The target is a pentapeptide repeat-containing protein from an unclassified Mesorhizobium.

Target sequence: MRAREIQRSNFQGANLTNVDFTKAELGRAQFHDADISGSRFSFANLARADFRGATFTAPIDFDRAFFFLTRIEGVDLSNSAGLSQWQLNMACGDARTELPSGLTRPEDWPCQFQQE

Starting nanobody, numbered sequentially along the chain: EVQLVESGGGLVQPGGSLRLSCTASGMISYILRMGWYRQAPGNQRELAATISGNGRISYADSVKGRFTISRDKNTVYLQMNSLKPEDTAVYYCHLELVTPYSDELSYWGQGTQVTVSS

Modelled complex:
Amino acid sequence: MRAREIQRSNFQGANLTNVDFTKAELGRAQFHDADISGSRFSFANLARADFRGATFTAPIDFDRAFFFLTRIEGVDLSNSAGLSQWQLNMACGDARTELPSGLTRPEDWPCQFQQE
Amino acid sequence: EVQLVESGGGLVQPGGSLRLSCTASGMISYILRMGWYRQAPGNQRELAATISGNGRISYADSVKGRFTISRDKNTVYLQMNSLKPEDTAVYYCHLELVTPYSDELSYWGQGTQVTVSS
């Protein structure tokens, strides 16, 4: 399935295994408790998308996905493909977030969102 | 095209307060950081305060405890209390943006004069 125009989508608890989200517009999409194993997010706009609680039993492709304020607190990204330090520097993770080898946890985690 | 409109500068006596504001308009992508820099005559432009898209705030040591930065959407504010003559400078709004294509862009306001004198 190709899901390019699904902003603010709620995928909570969904089975999204091996889904092609290449170049998808997924701003603010909710992936709580979703199974996204094997899915591709290459070049996807994931600004403010929320991956907390998502299941990763097979590698996920994040090559050049846009991670502006993407919520990855507590997420195990160790088997992710295509992640760069630049993407992590823009994202919101925490001490529980696990990273692929060669990447480091940014010093400005966790994010400090101001009440608006 | 992006434009920054600053306001709130002026003349104030030592110990006084001013509130600066700066609004970004035009094609505003994702805001990495907004902030205030200042430049006194004969000096280099220096950081006063920044606020990042993730909410992290940073102040120069010389203004900590007296200045407070805040942001509401595309507008950044600088509340300046307990002003001293050494705070006299032109204050410049600074905006850093990022696009989904990894371009980082930097914009500066025209500056607003703050003068602290008797």
């Amino acid at each position: 399935m190709r899901a390019r125009e699904i902003q603010r989508s709620n995928f909570q608890g969904a089975n999204l295994t091996n889904v092609d989200f290449t170049k998808a517009e997924l701003g603010r999409a909710q992936f709580h408790d979703a199974d996204i194993s094997g899915s591709r997010f290459s070049f996807a706009n994931l600004a403010r998308a929320d991956f907390r609680g998502a299941t990763f039993t097979a590698p996920i492709d994040f090559d050049r996905a846009f991670f502006f304020l993407t919520r990855i607190e507590g997420v195990d990204l160790s088997n992710s493909a295509g992640l760069s330090q630049w993407q992590l520097n823009m994202a919101c993770g925490d001490a529980r977030t696990e990273l692929p080898s060669g990447l480091t946890r940014p010093e400005d985690w966790p994010c400090q969102f101001q009440q608006e | 095209e992006v434009q920054l409109v600053e306001s709130g500068g002026g003349l104030v006596q030592p110990g006084g307060s001013l509130r600066l504001s700066c609004t970004a308009s035009g094609m505003i992508s994702y805001i990495l950081r907004m902030g205030w820099y200042r430049q006194a005559p004969g000096n280099q432009r220096e950081l006063a305060a920044t606020i990042s898209g993730n909410g992290r705030i940073s102040y120069a040591d010389s203004v900590k405890g007296r200045f407070t930065i805040s942001r509401d959407k595309n507008t950044v504010y600088l509340q300046m209390n307990s002003l001293k003559p050494e705070d006299t400078a032109v204050y410049y709004c600074h905006l850093e943006l990022v696009t989904p294509y990894s371009d980082e862009l930097s914009y500066w306001g025209q500056g607003t004069q703050v003068t602290v004198s008797s």

All structures and binding effects described here are computed, not measured.

## Trial 1: CDR2 and CDR3

The binder receives S52->N, N54->H and S102->F. S52 has no stable contact, N54 hydrogen-bonds to the target's D108 and Q112 and rests on C111, and S102 touches target W86.

The modelled interface improves, and this becomes the working design. N52 hydrogen-bonds to target D108. H54 keeps the backbone pairing with target Q112, adds backbone hydrogen bonds to N89 and A91, and reaches M90. F102 spreads over target R64, F66, W86 and M90, a largely nonpolar patch that probably suits a ring better than a serine. The individual contributions cannot be separated.

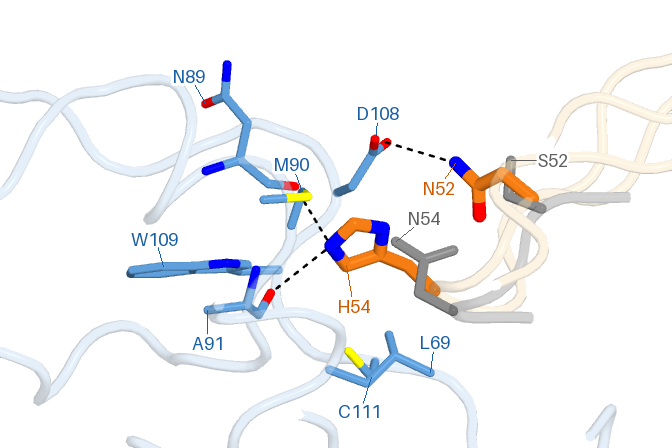
N54->H and S52->N near target N89, A91 and D108, with old side chains gray, new ones orange and target residues blue. Only one of the repeated predictions is pictured each time, with dashes for its possible hydrogen bonds; the discussion ignores those that don't recur across predictions.

## Trial 2: positions 32 and 102

L32->R replaces a CDR1 leucine that grazes target F68, while F102->Y adds a hydroxyl to the ring on target F66 and W86.

The pair is predicted to be neutral and is not kept. R32 only brushes target N89 and D108. Y102 retains most of the packing and hydrogen-bonds to the target's A65 backbone, a gain perhaps offset by the cost of taking a hydroxyl out of water.

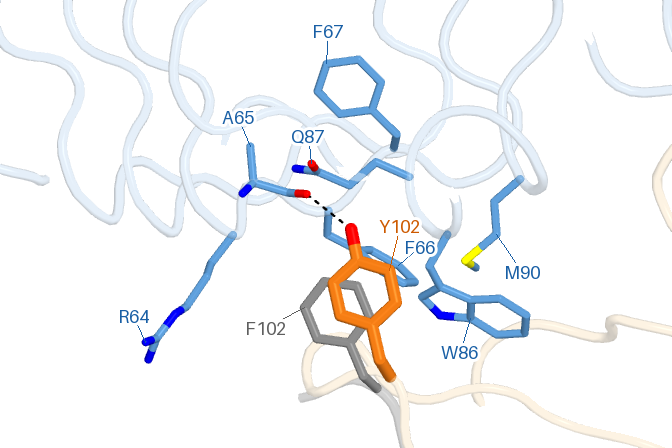
F102->Y beside target A65, F66, W86 and M90.

## Trial 3: positions 55 and 102

G55->A adds a methyl where CDR2 skims target Q112, and F102->L removes the ring from the target's F66/W86 patch.

Predicted affinity decreases. A55 packs against target Q112, but L102 holds only W86, and binder V98 loses target F68. Thinner nonpolar packing is a plausible cause.

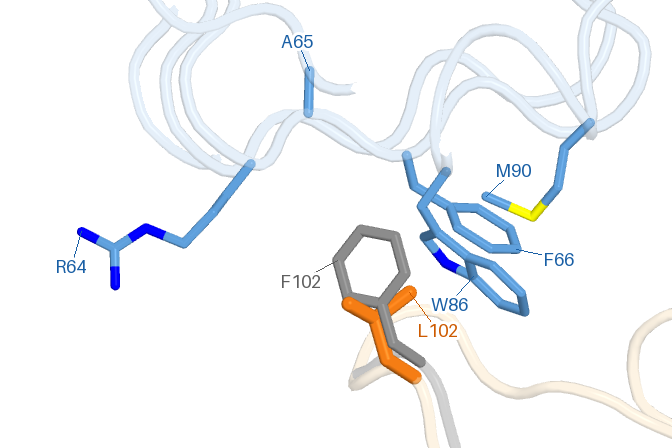
F102->L with target R64, F66, W86 and M90.

## Trial 4: positions 52, 57 and 102

N52->D alters a hydrogen-bond partner of target D108. It comes with I57->Q, at a position without steady contact, and F102->L on the nonpolar patch.

The modelled interface deteriorates sharply. D52 puts a negative charge beside the target's acidic D108, L102 touches only target F66, and Q57 stays unengaged. Charge repulsion probably compounds the lost packing.

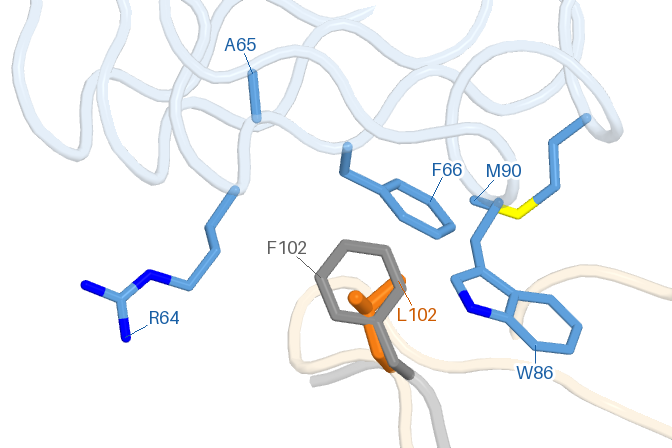
F102->L near target F66, W86 and M90.

## Trial 5: positions 30 and 57

Y30->R replaces a CDR1 tyrosine that hydrogen-bonds to target N45 and lies on A47, F66 and F68. I57->V shortens a side chain with no regular partner.

The combination is computed to be strongly unfavorable, and the binder can no longer be placed reliably. The likelier cause is the exchange of a well-seated ring for a flexible, charged chain.

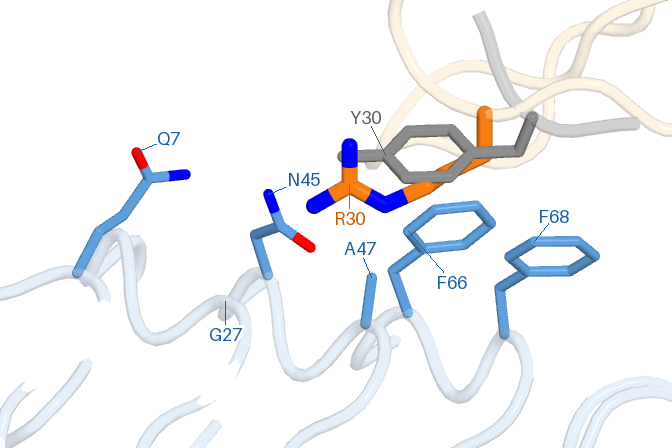
Y30->R with target N45, A47, F66 and F68.

## Trial 6: positions 30 and 56

Y30->Q changes the same tyrosine, and R56->H changes a CDR2 arginine resting on target D108.

Predicted affinity decreases steeply. H56 gains hydrogen bonds to the target backbone at D108 and P110, but Q30 loses target N45 and A47, keeping only F66 and F68. The new bonds apparently cannot make up for the tyrosine.

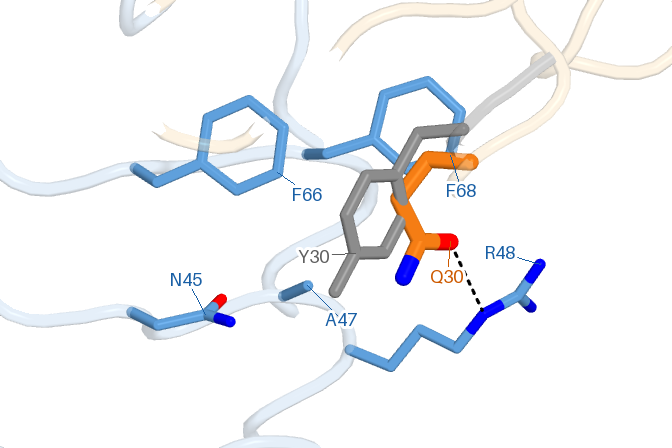
Y30->Q beside target N45, A47, F66 and F68.

## Trial 7: positions 99 and 102

T99->I changes a CDR3 residue at the edge of target F66, and F102->Y again modifies the ring covering F66 and W86.

Together they are predicted to be deleterious. I99 still only grazes target F66. Y102 bonds to the target's A65 backbone but leaves F66, while binder Y101 picks up target F43. Since Y102 is tolerated in trial 2, I99 may be shifting the loop.

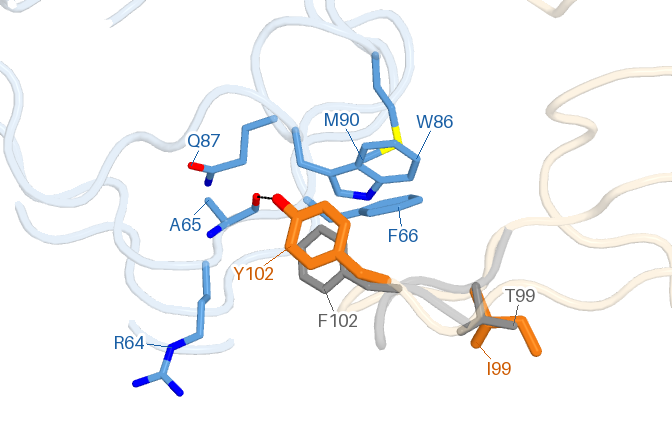
F102->Y and T99->I near target A65, F66 and W86.

## Trial 8: positions 30 and 55

Y30->F removes the hydroxyl from the residue bonded to target N45, and G55->S adds a side chain next to target Q112.

These mutations are predicted to destabilize the complex. F30 preserves the packing but loses the hydrogen bond. S55 bonds to the target's Q112 backbone, and binder F102 slips off target W86. The missing hydroxyl may matter, as may glycine's backbone freedom.

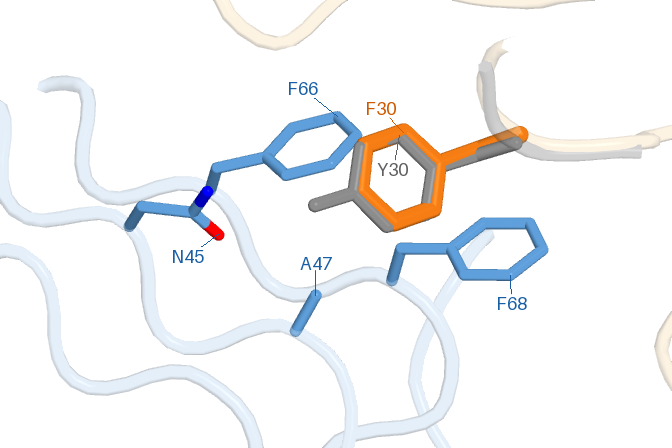
Y30->F with target N45, A47, F66 and F68.

## Trial 9: positions 53, 100 and 102

G53->I enlarges a CDR2 residue that just reaches target L69. P100->A and F102->Y change two CDR3 residues lying on target F66.

Predicted affinity is essentially unchanged, so the working design stays. I53 packs against target F68, L69 and M90, and A100 and Y102 keep F66. However, binder H54 loses target M90 and binder E104 loses target W86, so gains and losses may cancel.

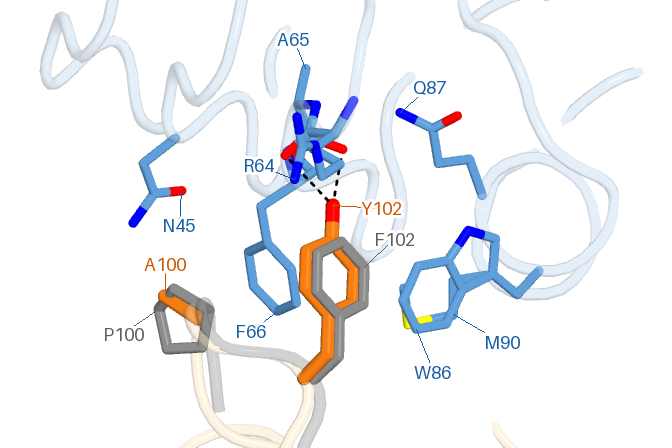
F102->Y and P100->A around target A65, F66 and W86.

## Trial 10: positions 52, 55 and 56

N52->S, G55->A and R56->L all fall in CDR2, where N52 and R56 contact target D108 and G55 skims target Q112.

The modelled interface deteriorates. A55 and L56 pack on target Q112 and D108 respectively, but S52 makes no lasting contact. The acidic D108 probably misses both its hydrogen-bond donor and the nearby positive charge.

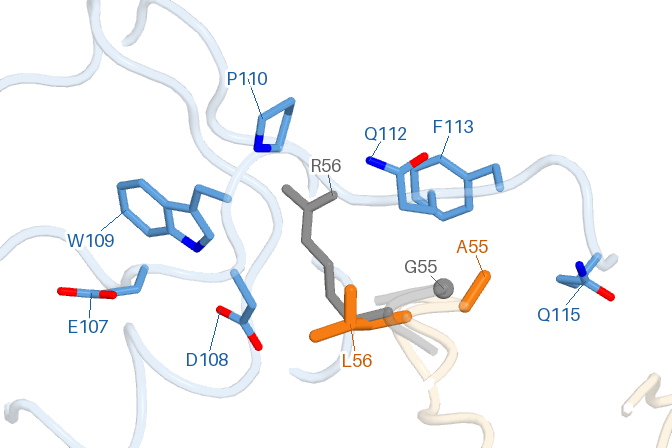
R56->L and G55->A beside target D108 and Q112.

## Trial 11: positions 30 and 56

Y30->R takes the tyrosine off target N45, A47, F66 and F68, and R56->H replaces the arginine on target D108.

The result is computed to be highly unfavorable, with no dependable binding geometry. Y30->R is shared with trial 5, which casts suspicion on it.

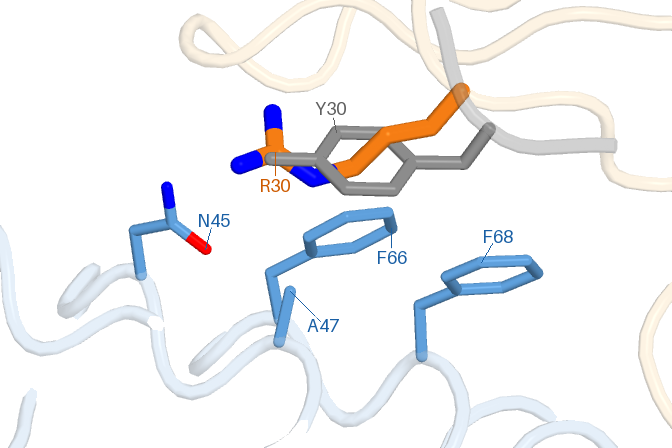
Y30->R near target N45, F66 and F68.

## Trial 12: positions 30 and 56

Y30->G deletes the side chain covering target F66 and F68, while R56->P puts a proline in place of the arginine on target D108.

A large decrease in affinity is predicted, and again the binder's placement is uncertain. Glycine offers no ring to pack and proline may distort CDR2, so either could be responsible.

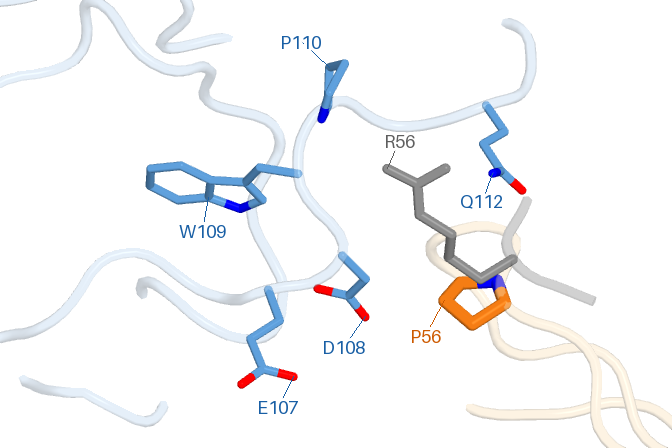
R56->P with target D108, P110 and Q112.

## Trial 13: positions 57, 97 and 104

I57->L and L97->S affect residues without steady target contacts. E104->V changes a CDR3 glutamate leaning on target W86.

The set is predicted to be neutral and is left behind. L57 and S97 remain unengaged, and V104 still touches target W86, suggesting that this contact does not need a charge.

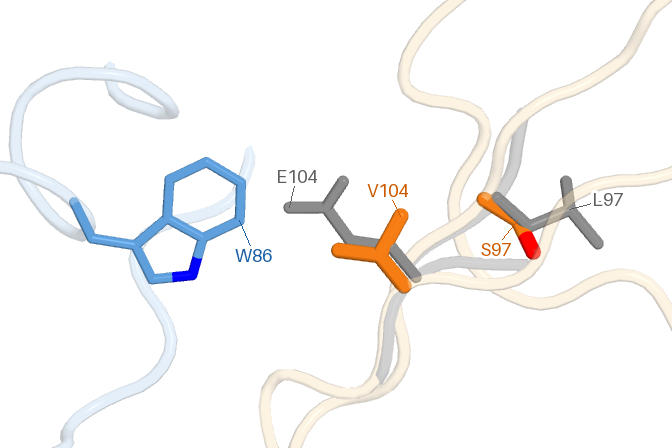
E104->V and L97->S with target W86.

## Trial 14: positions 100 and 102

P100->H and F102->V replace two binder residues on target F66, the second of which also covers R64, W86 and M90.

Predicted affinity decreases. H100 keeps target F66 and adds N45, but V102 reaches only W86, which binder E104 lets go. Valine is probably too short to span the patch, and losing proline may loosen the loop.

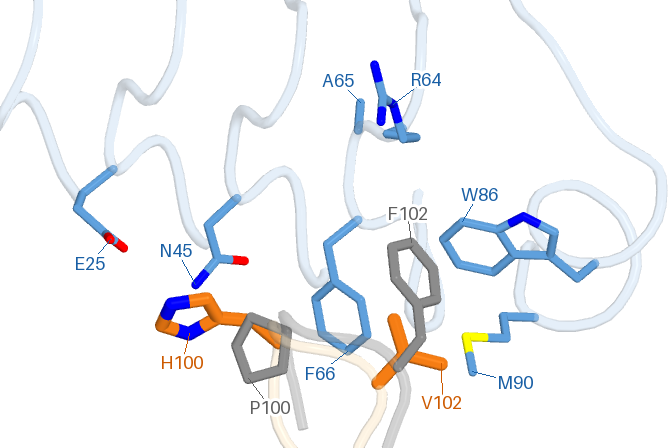
F102->V and P100->H near target N45, F66 and W86.

## Trial 15: positions 32 and 102

L32->H changes the leucine bordering target F68, and F102->Q puts a polar chain in place of the ring on target F66 and W86.

The modelled interface holds steady, and the working design is retained. Q102 touches only target W86, but H32 now packs on target M90 and binder V98 gains target W86. These contacts may compensate, so a ring at 102 does not appear indispensable.

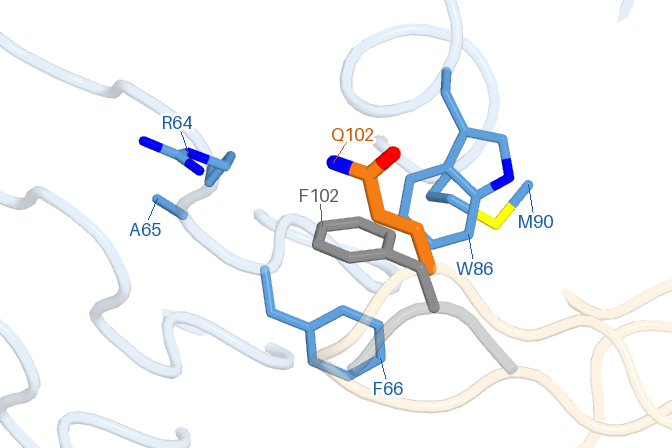
F102->Q beside target F66, W86 and M90.

## Trial 16: positions 51 and 56

I51->Y changes a CDR2 residue with no stable partner, and R56->Y replaces the arginine on target D108.

The pair is predicted to stabilize the complex and enters the working design. Y51 makes no steady contact. Y56 packs on target D108 and Q112 and hydrogen-bonds to Q112 and the P110 backbone, while binder H54 gains hydrogen bonds to target M90 and D108. A rigid ring with a polar tip seems to fit this target loop well.

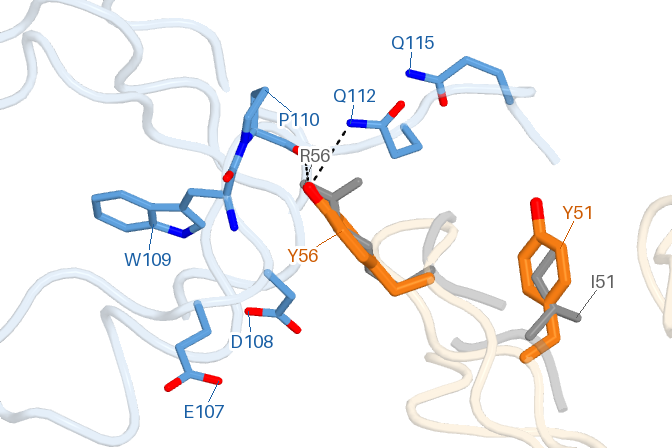
R56->Y and I51->Y near target D108, P110 and Q112.

## Trial 17: positions 56 and 101

Y56->R restores arginine at the position bonded to target P110 and Q112. Y101->S trims a CDR3 residue without lasting contacts.

The change is computed to be unfavorable. R56 packs on target D108 and Q112 but lacks the tyrosine's hydrogen bonds, and binder H54 loses its bond to the target's D108 backbone. Binder Y51 remains and even reaches target Q114, which points to Y56 as the likelier source of the previous gain.

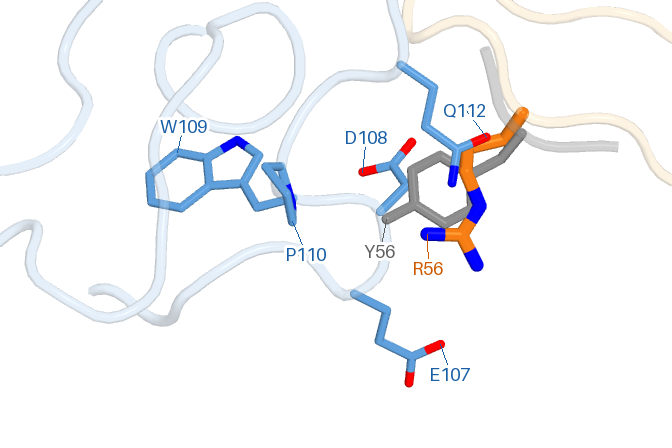
Y56->R with target D108, P110 and Q112.

## Trial 18: positions 33 and 53

R33->K changes a CDR1 residue with no regular target contact, and G53->L enlarges the glycine that just reaches target L69.

Predicted affinity increases, and both mutations are kept. K33 stays unengaged, while L53 nestles against target F68, L69 and M90. Burying this nonpolar surface probably outweighs binder H54's lost contacts with target N89 and M90. Isoleucine reaches the same residues in trial 9 without a net gain, so shape or the accompanying mutations may matter.

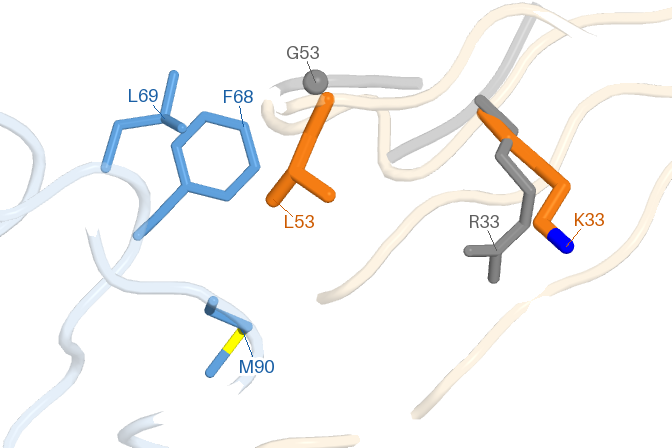
G53->L and R33->K with target F68, L69 and M90.

## What the predictions favor

The best design combines the mutations of trials 1, 16 and 18. Its interface is modelled with confidence, and its predicted affinity is far above that of the start.

Final sequence: EVQLVESGGGLVQPGGSLRLSCTASGMISYILKMGWYRQAPGNQRELAATYNLHGYISYADSVKGRFTISRDKNTVYLQMNSLKPEDTAVYYCHLELVTPYFDELSYWGQGTQVTVSS

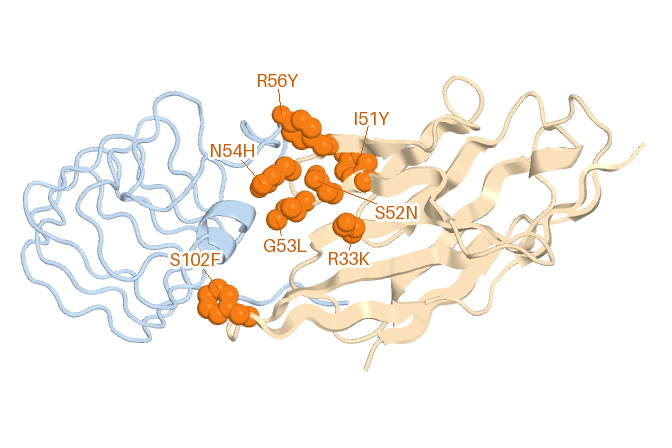
The final complex, with the target pale blue, the binder pale orange and side chains that differ from the start as orange spheres.

On the target's nonpolar surface of F66, F68, L69, W86 and M90, the predictions favor aromatic and aliphatic partners. Binder Y30 supplies a ring plus a hydrogen bond to target N45, and every trial replacing it fares worse. L53, V98 and P100 add nonpolar packing. Position 102 is well served by phenylalanine, with tyrosine or glutamine tolerated in some combinations.

Along the target loop from D108 to Q112, they favor hydrogen-bonding side chains: the binder's N52, H54 and Y56. Binder positions 32, 57, 97 and 104 appear more permissive.

The changes to avoid, though each is tested only alongside others, are losing Y30, placing an acid at 52 next to target D108, putting leucine or valine at 102, and enlarging G55.